A nanobody against an XRE family transcriptional regulator from Bacilli

Target, an XRE family transcriptional regulator from Bacilli: MNKTIGKNITTRRHQLKMTQEQLAELSNLSVNYISKIERGTTPNISAKTLYRLAKGLNVPMENLLKEETTYTTNIGPYQQQLETFLNQYPREEAEQLSKSILKLLKSQLPITKES
Starting nanobody: QVKLEESGGGLVQAGGSLRLSCAASGSLSSNYDMGWFRQAPGKEREFVADISLSDGSTYYADSVKGRFTIYRDNYKNTVYLQMNSLKPEDTAVYYCNAGGPYPRDDYWGQGTQVTVSS

Backbone model:
């Protein structure tokens, strides 16, 4: 869990081309502490600390809690909504749904069309 | 107030070794960590290694694991970074850091240059 939060913070910070120093300023935390959080060595990150980080990274706090790091800020709102919707299901069901969606999309070959 | 002074930097050939020292003057909380960050020209400052002042736990960046060792002298309030198998990519200014979670508890040294020639 702490590793997931740390990875998400690092990924988002790099997407913003932001240094740990800049995040520390924006979140009113020390650079040392940001570094520890990103490495996953900080036990029991408080909701207040997580909120400060989310504000500094300009994302909703729940994006820092997701299990998988993604390039979600580089995709449009409907792609993001699709990902969020699929994440409501258990992993196995989400994979089956994703396979069905891909199968549908692939059936729309340029020379044959219908769906 | 706490001051941190680094020493031990210099020029070394690839594959060589250096030992950095960081001496703290003043009182540090036993709940702080001490450690090292580095900054190469044109790059962001990055974490290298730290050691907990409370229990001696250590942590290393992936890029230096197995080559660098951090340790401390409890009586001198001093932390050392033994750097072995140095690579040109390790060339940077190395900064000592000591601190806790908030900006007022975050102390930095002035930096010591490490240059690794190929």
């Amino acid at each position: 869990m702490n590793k997931t939060i740390g990875k998400n913070i690092t990924t988002r910070r790099h997407q913003l081309k932001m240094t740990q120093e800049q995040l520390a300023e924006l979140s009113n935390l020390s650079v040392n502490y940001i570094s520890k959080i990103e490495r996953g060595t900080t036990p029991n990150i408080s909701a207040k600390t997580l909120y400060r980080l989310a504000k500094g990274l300009n994302v909703p706090m729940e994006n820092l809690l997701k299990e998988e790091t993604t390039y979600t800020t580089n995709i449009g709102p409907y792609q993001q909504q699709l990902e969020t919707f699929l994440n409501q299901y258990p992993r196995e069901e989400a994979e089956q749904l994703s396979k069905s969606i891909l199968k549908l999309l692939k059936s729309q070959l340029p020379i044959t069309k219908e769906s | 107030q706490v001051k941190l002074e680094e020493s031990g930097g210099g020029l070394v050939q690839a594959g060589g070794s250096l030992r950095l020292s960081c001496a703290a003057s003043g009182s540090l909380s036993s709940n702080y960590d001490m450690g090292w960050f580095r900054q190469a020209p044109g790059k962001e400052r990055e974490f290298v290694a730290d050691i907990s002042l409370s229990d001696g736990s250590t942590y290393y960046a992936d890029s230096v694991k197995g080559r660098f060792t951090i340790y401390r002298d409890n009586y001198k309030n001093t932390v050392y970074l033994q750097m072995n198998s140095l690579k040109p990519e390790d060339t940077a200014v190395y900064y000592c850091n000591a601190g806790g979670p908030y900006p007022r508890d975050d102390y930095w040294g002035q930096g010591t240059q490490v240059t690794v020639s190929s």
The structures here are computed models, and whether a mutation helps, harms or leaves binding alone was also judged by computation, not measured.

1. What's the verdict on glutamic acid in place of Asp33, together with phenylalanine in place of Pro103?
Prediction: Unfavourable, with weaker binding; the starting design stays the reference. Asp33, in the binder's CDR1, pairs its negative charge with the target's Lys36, and Pro103, in CDR3, rests against the target's Asn28 and Leu29. With both mutations the model finds no reliable placement for either new side chain. Glutamic acid keeps the charge, so the bulky phenylalanine may be the harder one to accommodate, but the pair cannot settle that.

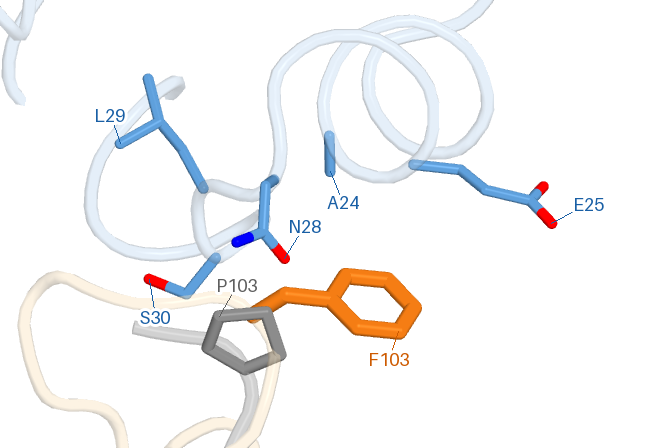
Phenylalanine in place of the binder's Pro103, with the old side chain in gray, the new one in orange and the target's Ala24, Glu25, Asn28, Leu29 and Ser30 in blue. In every panel, a dashed line is a polar contact in that particular model; the discussion ignores those that don't recur across predictions.

2. Tell me if tryptophan in place of Asp50 plus histidine in place of Pro101 compromises binding.
Prediction: Yes, binding is compromised, and neither mutation is kept. Asp50, in CDR2, forms a salt bridge with the target's Arg39. Pro101, in CDR3, hydrogen-bonds through its backbone to the target's Ser30 and sits against Tyr33. The variant's model is too uncertain to show what replaces these contacts. Tryptophan has no charge to offer Arg39, which probably hurts, though the share owed to histidine is unknown.

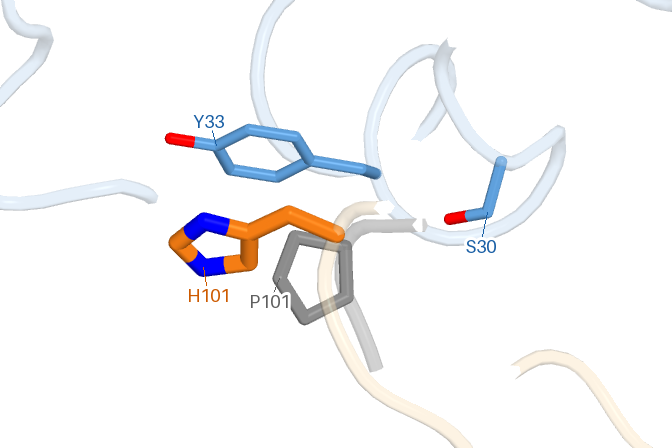
Histidine in place of the binder's Pro101, shown with the target's Ser30 and Tyr33.

3. Would glutamine in place of Pro101 and tryptophan in place of Tyr102 tighten or loosen the grip on the target?
Prediction: Tighten it. Both CDR3 mutations are carried forward in the best design so far. Gln101 keeps what Pro101 had, the backbone hydrogen bonds to the target's Ser30 and the contact with Tyr33, and adds a hydrogen bond to Thr49. Trp102 still lies against the target's Leu29, as Tyr102 did. A polar side chain able to reach Thr49 is a likely contributor, but the two mutations were not tested apart.

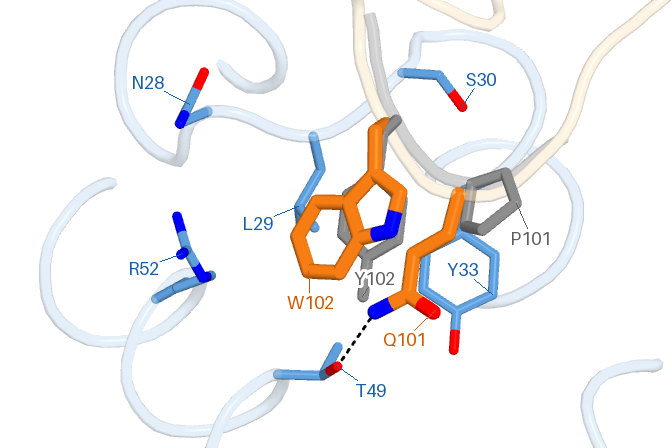
Glutamine in place of Pro101 and tryptophan in place of Tyr102 on the binder, shown with the target's Asn28, Leu29, Ser30, Tyr33, Thr49 and Arg52.

4. True or false: tyrosine in place of Asn97, combined with asparagine in place of Asp106, makes the nanobody a weaker binder of the target.
Prediction: True, it becomes weaker, and the best design so far is unchanged. Both residues are in CDR3. Asn97 hydrogen-bonds to the target's Asn32, while Tyr97 only leans on it. Asp106 hydrogen-bonds to the backbone of the target's Val31; Asn106 bonds to Asn32 instead, keeping its contact with Ser30. Elsewhere, the binder's Phe37 gains contact with Val31 and Asn32, and Gln101 trades Thr49 for Tyr33. Losing the hydrogen bond to Val31 may outweigh these gains.

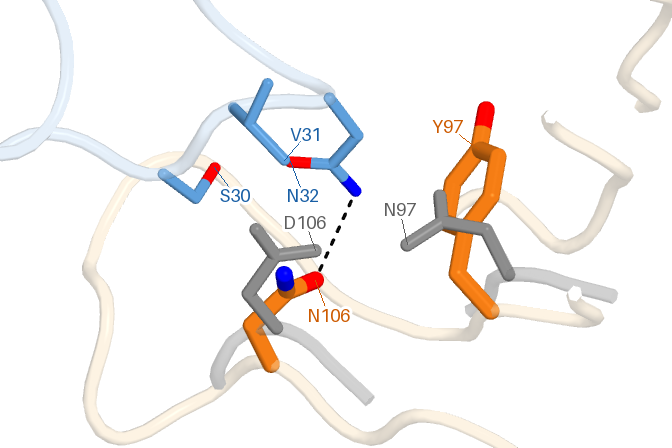
Asparagine in place of Asp106 and tyrosine in place of Asn97 on the binder, shown with the target's Ser30, Val31 and Asn32.

5. What's the effect of glutamic acid in place of Asp106 on binding to the target?
Prediction: Positive. This single CDR3 mutation joins the best design so far. Asp106 touches the target's Ser30 and hydrogen-bonds to the backbone of Val31. Glu106 keeps both, also rests against Val31, and extends its hydrogen bonding to the backbone of Asn32. Glutamic acid has the same charge on a longer side chain, so the extra reach is the probable benefit.

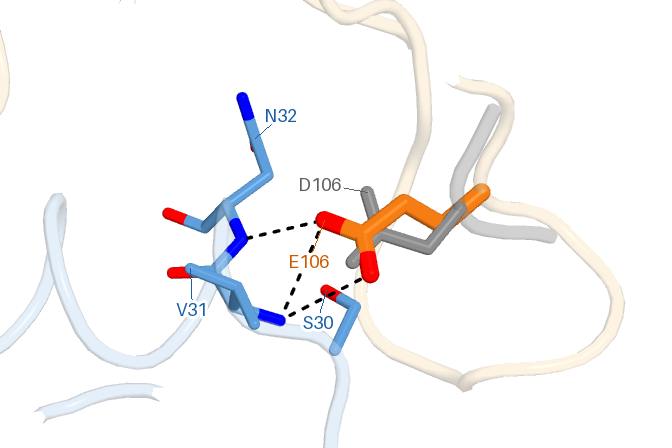
Glutamic acid in place of the binder's Asp106, shown with the target's Ser30, Val31 and Asn32.

6. Is it correct to say that the variant with lysine in place of Asp50 outperforms the best design so far in binding the target?
Prediction: Incorrect; it underperforms, and Asp50 stays. This CDR2 mutation is tested alone. Asp50 holds the target's Arg39 in a salt bridge, whereas Lys50 makes only slight contact with it. The hydrogen bond from the binder's Asn97 to the target's Asn32 disappears as well. Putting a positive charge near Arg39, also positive, likely turns attraction into repulsion.

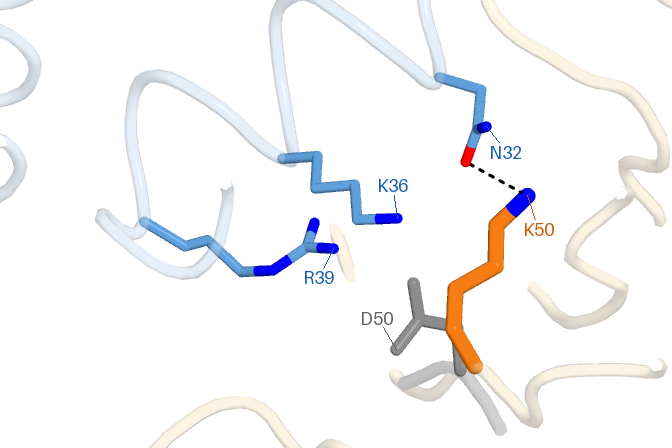
Lysine in place of the binder's Asp50, shown with the target's Asn32, Lys36 and Arg39.

7. What's the verdict on lysine in place of Asp33 with serine in place of Pro103?
Prediction: Strongly unfavourable, with much weaker binding. Neither mutation is adopted. In the best design so far, Asp33 in CDR1 pairs with the target's Lys36, and Pro103 in CDR3 covers Asn28 and Leu29. The variant yields no dependable model at either position. Lysine facing Lys36 would set like charges against each other, a plausible part of the loss; serine's part cannot be separated out.

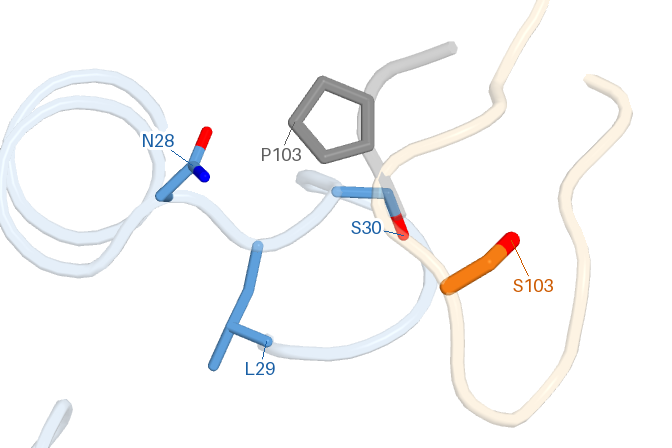
Serine in place of the binder's Pro103, with the variant laid onto the earlier design's pose beside the target's Asn28, Leu29 and Ser30.

8. Tell me if valine in place of Tyr59 and tyrosine in place of Pro103 compromise binding.
Prediction: Yes, binding is badly compromised, and the reference stands. Tyr59, in CDR2, lies against the target's Thr41; the smaller Val59 has only faint contact with Thr41 and Arg39. In CDR3, Tyr103 actually touches more than Pro103 did, adding Ala24 and Glu25 to Asn28 and Leu29, along with a backbone hydrogen bond to Asn28. Trp102 also reaches the target's Arg52. The lost contact at 59 may matter, but the contacts don't account for so large a drop.

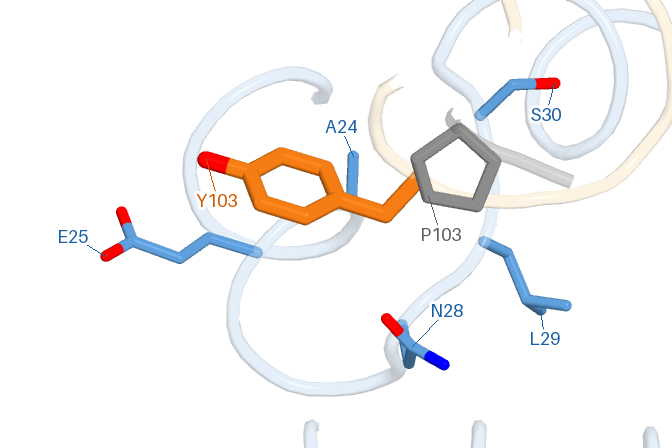
Tyrosine in place of the binder's Pro103, shown with the target's Ala24, Glu25, Asn28, Leu29 and Ser30.

9. Would glutamic acid in place of both Asp50 and Pro103 tighten or loosen the grip on the target?
Prediction: Loosen it; neither mutation is carried forward. In CDR2, Glu50 preserves the salt bridge with the target's Arg39. In CDR3, Glu103 leaves Asn28, keeps Leu29, and gains Tyr33 and a hydrogen bond to Thr49. It also takes over backbone hydrogen bonding to Ser30, which Gly100 and Gln101 give up. Because the charge pairing at 50 survives, the rearranged CDR3 is the likelier source of the loss, though the test doesn't prove it.

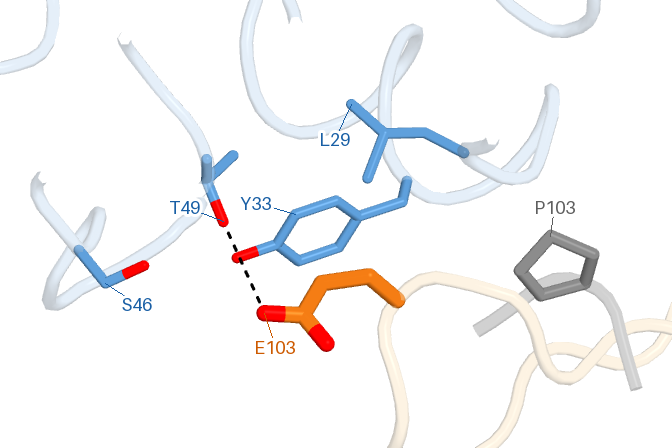
Glutamic acid in place of the binder's Pro103, with the old binder laid onto the new pose beside the target's Leu29, Tyr33, Ser46 and Thr49.

10. True or false: arginine in place of both Tyr59 and Pro103 makes the nanobody a weaker binder of the target.
Prediction: False; its binding barely shifts, so the best design so far is retained. Arg103, in CDR3, keeps Asn28 and Leu29 and gains a salt bridge with the target's Glu25. Arg59, in CDR2, still touches Thr41 but sits near the target's positive Lys36 and Arg39, and Asp50 loses its salt bridge with Arg39. Perhaps the favourable charge pairing at 103 is cancelled by the unfavourable charge at 59.

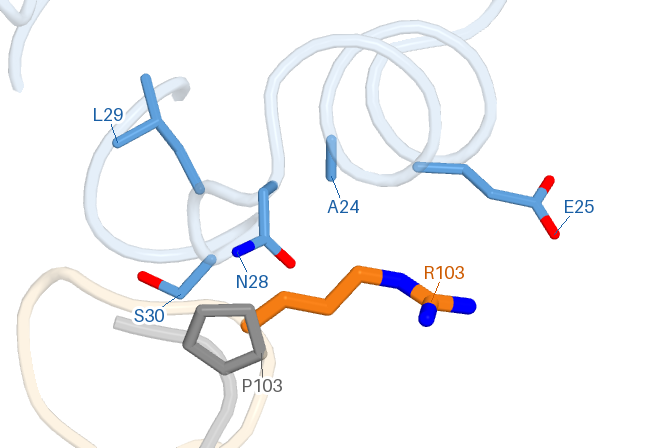
Arginine in place of the binder's Pro103, shown with the target's Ala24, Glu25, Asn28, Leu29 and Ser30.

11. What's the effect of proline in place of Tyr59 and aspartic acid in place of Glu106 on binding to the target?
Prediction: Negative, and by a wide margin. Tyr59 and Glu106 both remain. Pro59, in CDR2, has no lasting contact with the target, so Thr41 loses its partner. Asp106, in CDR3, reverses an earlier gain: it keeps Ser30 and the backbone of Val31 but gives up the hydrogen bond to the backbone of Asn32. The shorter acid probably costs something, yet the size of the drop can't be divided between the two.

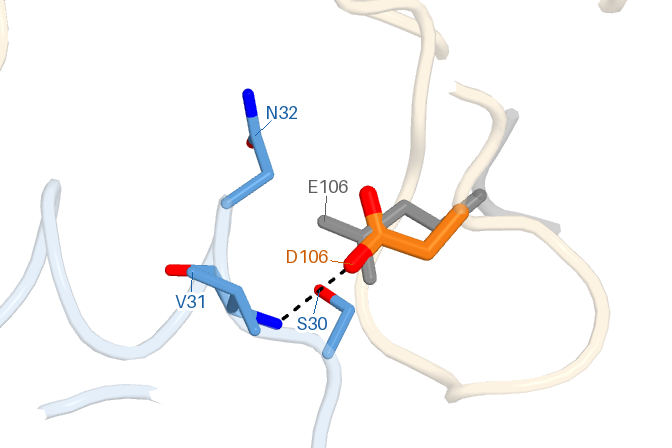
Aspartic acid in place of the binder's Glu106, shown with the target's Ser30, Val31 and Asn32.

12. Is it correct to say that the variant with tyrosine in place of Asp33 and asparagine in place of Trp102 outperforms the best design so far in binding the target?
Prediction: Incorrect; performance is on par, and the reference is kept. In CDR1, Tyr33 rests against the target's Lys36 but loses the salt bridge Asp33 made. Asp50 now forms one with Lys36, which may compensate. In CDR3, both Trp102 and Asn102 have only marginal contact in this comparison, Trp102 with Asn28 and Ser30, Asn102 with Ser30 alone.

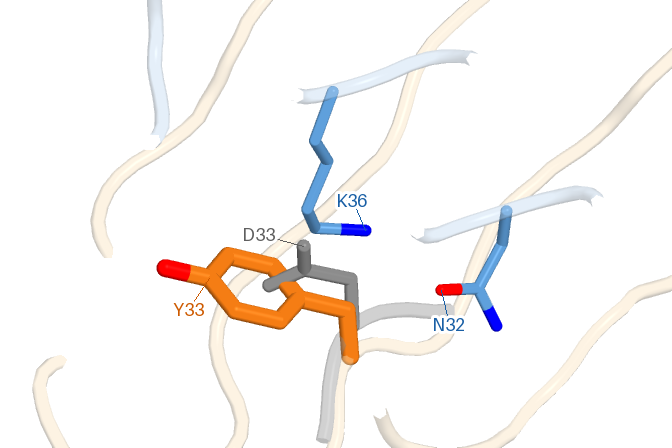
Tyrosine in place of the binder's Asp33, shown with the target's Asn32 and Lys36.

13. What's the verdict on phenylalanine in place of Asp33 alongside arginine in place of Pro103?
Prediction: Very unfavourable, with far weaker binding; both mutations are dropped. The whole binder moves on the target. Phe33, in CDR1, leaves Lys36 for His14, Lys17 and Met18, while Arg103, in CDR3, only grazes Thr84 and Asn87. The contacts of Asp50 with Arg39 and of Tyr59 with Thr41 vanish. Phenylalanine cannot supply the negative charge that paired with Lys36, which may help dislodge the binder.

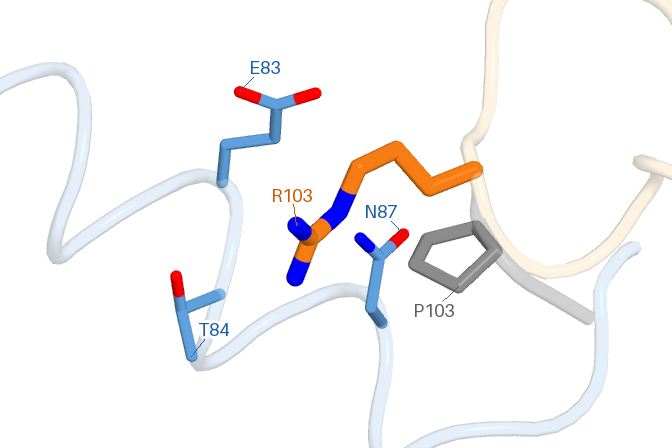
Arginine in place of the binder's Pro103, with the old binder laid onto the new pose beside the target's Glu83, Thr84 and Asn87.

14. Tell me if asparagine in place of Pro103 compromises binding.
Prediction: Yes, binding is severely compromised, and Pro103 stays. This CDR3 mutation is made alone, so the loss belongs to it. Pro103 rests against the target's Asn28 and Leu29; for Asn103 no trustworthy placement emerges, so the contacts cannot explain the result. Asparagine gives up proline's nonpolar surface without bringing a charge for nearby Glu25, which is one possible reason.

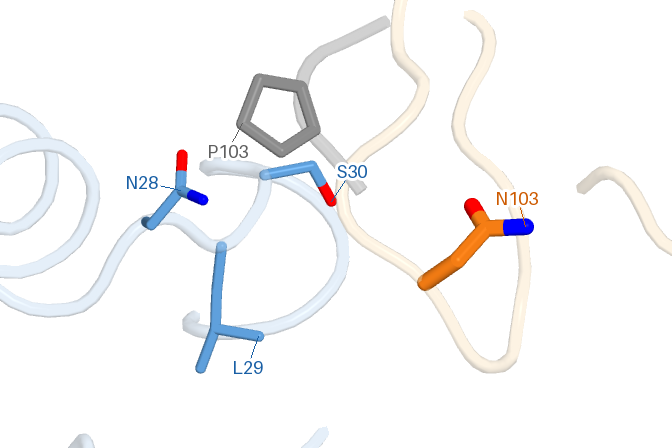
Asparagine in place of the binder's Pro103, with the variant laid onto the earlier design's pose beside the target's Asn28, Leu29 and Ser30.

15. Would methionine in place of Gln101 and isoleucine in place of Glu106 tighten or loosen the grip on the target?
Prediction: Loosen it, greatly; Gln101 and Glu106 stay. In CDR3, Gln101 hydrogen-bonds through its backbone to the target's Ser30 and touches Tyr33, while Glu106 hydrogen-bonds to the backbones of Val31 and Asn32. The variant's model is not firm enough to show new contacts. Isoleucine cannot make the side-chain hydrogen bonds of Glu106, a likely cost, but methionine's effect is not isolated.

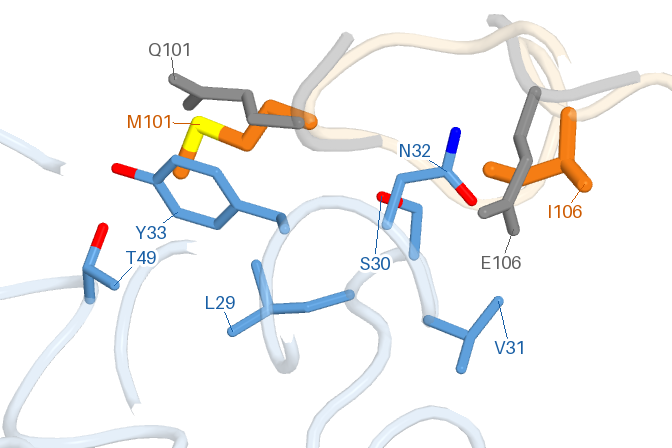
Methionine in place of Gln101 and isoleucine in place of Glu106 on the binder, shown with the target's Leu29, Ser30, Val31, Asn32, Tyr33 and Thr49.

16. True or false: glutamic acid in place of Tyr59, with arginine in place of Pro103, makes the nanobody a weaker binder of the target.
Prediction: False, it becomes a stronger binder, and both mutations are carried forward. In CDR2, Glu59 keeps contact with the target's Thr41, adds a hydrogen bond to it and forms a salt bridge with Arg39. In CDR3, Arg103 pairs with Glu25 and stays against Asn28. Asp50 now pairs with Lys36, and Trp102 reaches Arg52, though Asn97 loses its hydrogen bond to Asn32. Variant 10 had the same Arg103 with arginine at 59 and only matched the reference, so the negative charge at 59 probably matters.

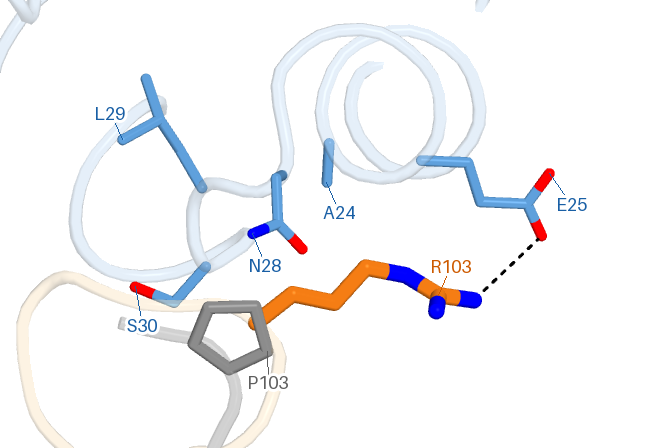
Arginine in place of the binder's Pro103, shown with the target's Ala24, Glu25, Asn28, Leu29 and Ser30.

The overall best design is this last variant, with Glu59, Gln101, Trp102, Arg103 and Glu106. It is predicted to bind far better than the starting nanobody.
Final design: QVKLEESGGGLVQAGGSLRLSCAASGSLSSNYDMGWFRQAPGKEREFVADISLSDGSTEYADSVKGRFTIYRDNYKNTVYLQMNSLKPEDTAVYYCNAGGQWRRDEYWGQGTQVTVSS

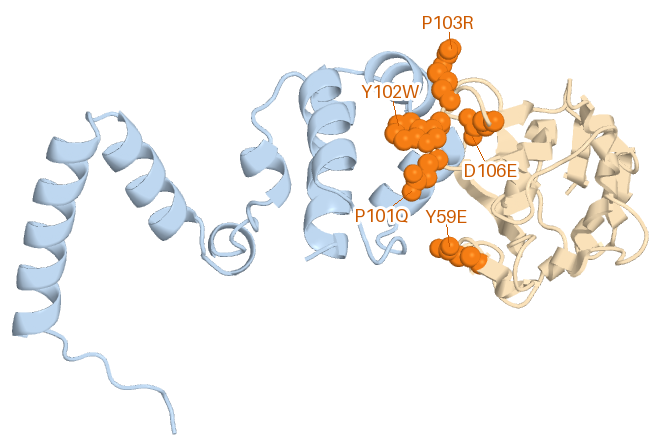
The whole final complex, with the target in pale blue, the binder in pale orange and the side chains that differ from the start as orange spheres.

What does this target want from a binder? The predictions favor negative charge in CDR1 and CDR2, facing the target's Lys36 and Arg39. At 50, lysine alone weakens predicted binding, so acidic is the safer choice. At 59, glutamic acid does better than arginine when Arg103 is present. At 33, aspartic acid suits Lys36; tyrosine was tolerated in one pair, while lysine and phenylalanine appeared only in pairs that failed badly.

In CDR3, position 106 wants a long acidic side chain reaching the backbones of Val31 and Asn32: glutamic acid beats aspartic acid in a direct test. Position 101 should preserve the backbone hydrogen bonds to Ser30, and glutamine does so. Tryptophan at 102 came in with a successful pair, but its own value is unproven.

Position 103 is the most sensitive to context. Arginine can pair with Glu25, yet it helped only alongside Glu59 and failed with Phe33. Asparagine there is clearly harmful by itself, and serine, phenylalanine, tyrosine and glutamic acid all appeared in losing pairs. The predictions therefore advise against positive charge near Lys36 and Arg39, against replacing Glu106 with a nonpolar residue, and against judging a mutation by its number of contacts alone.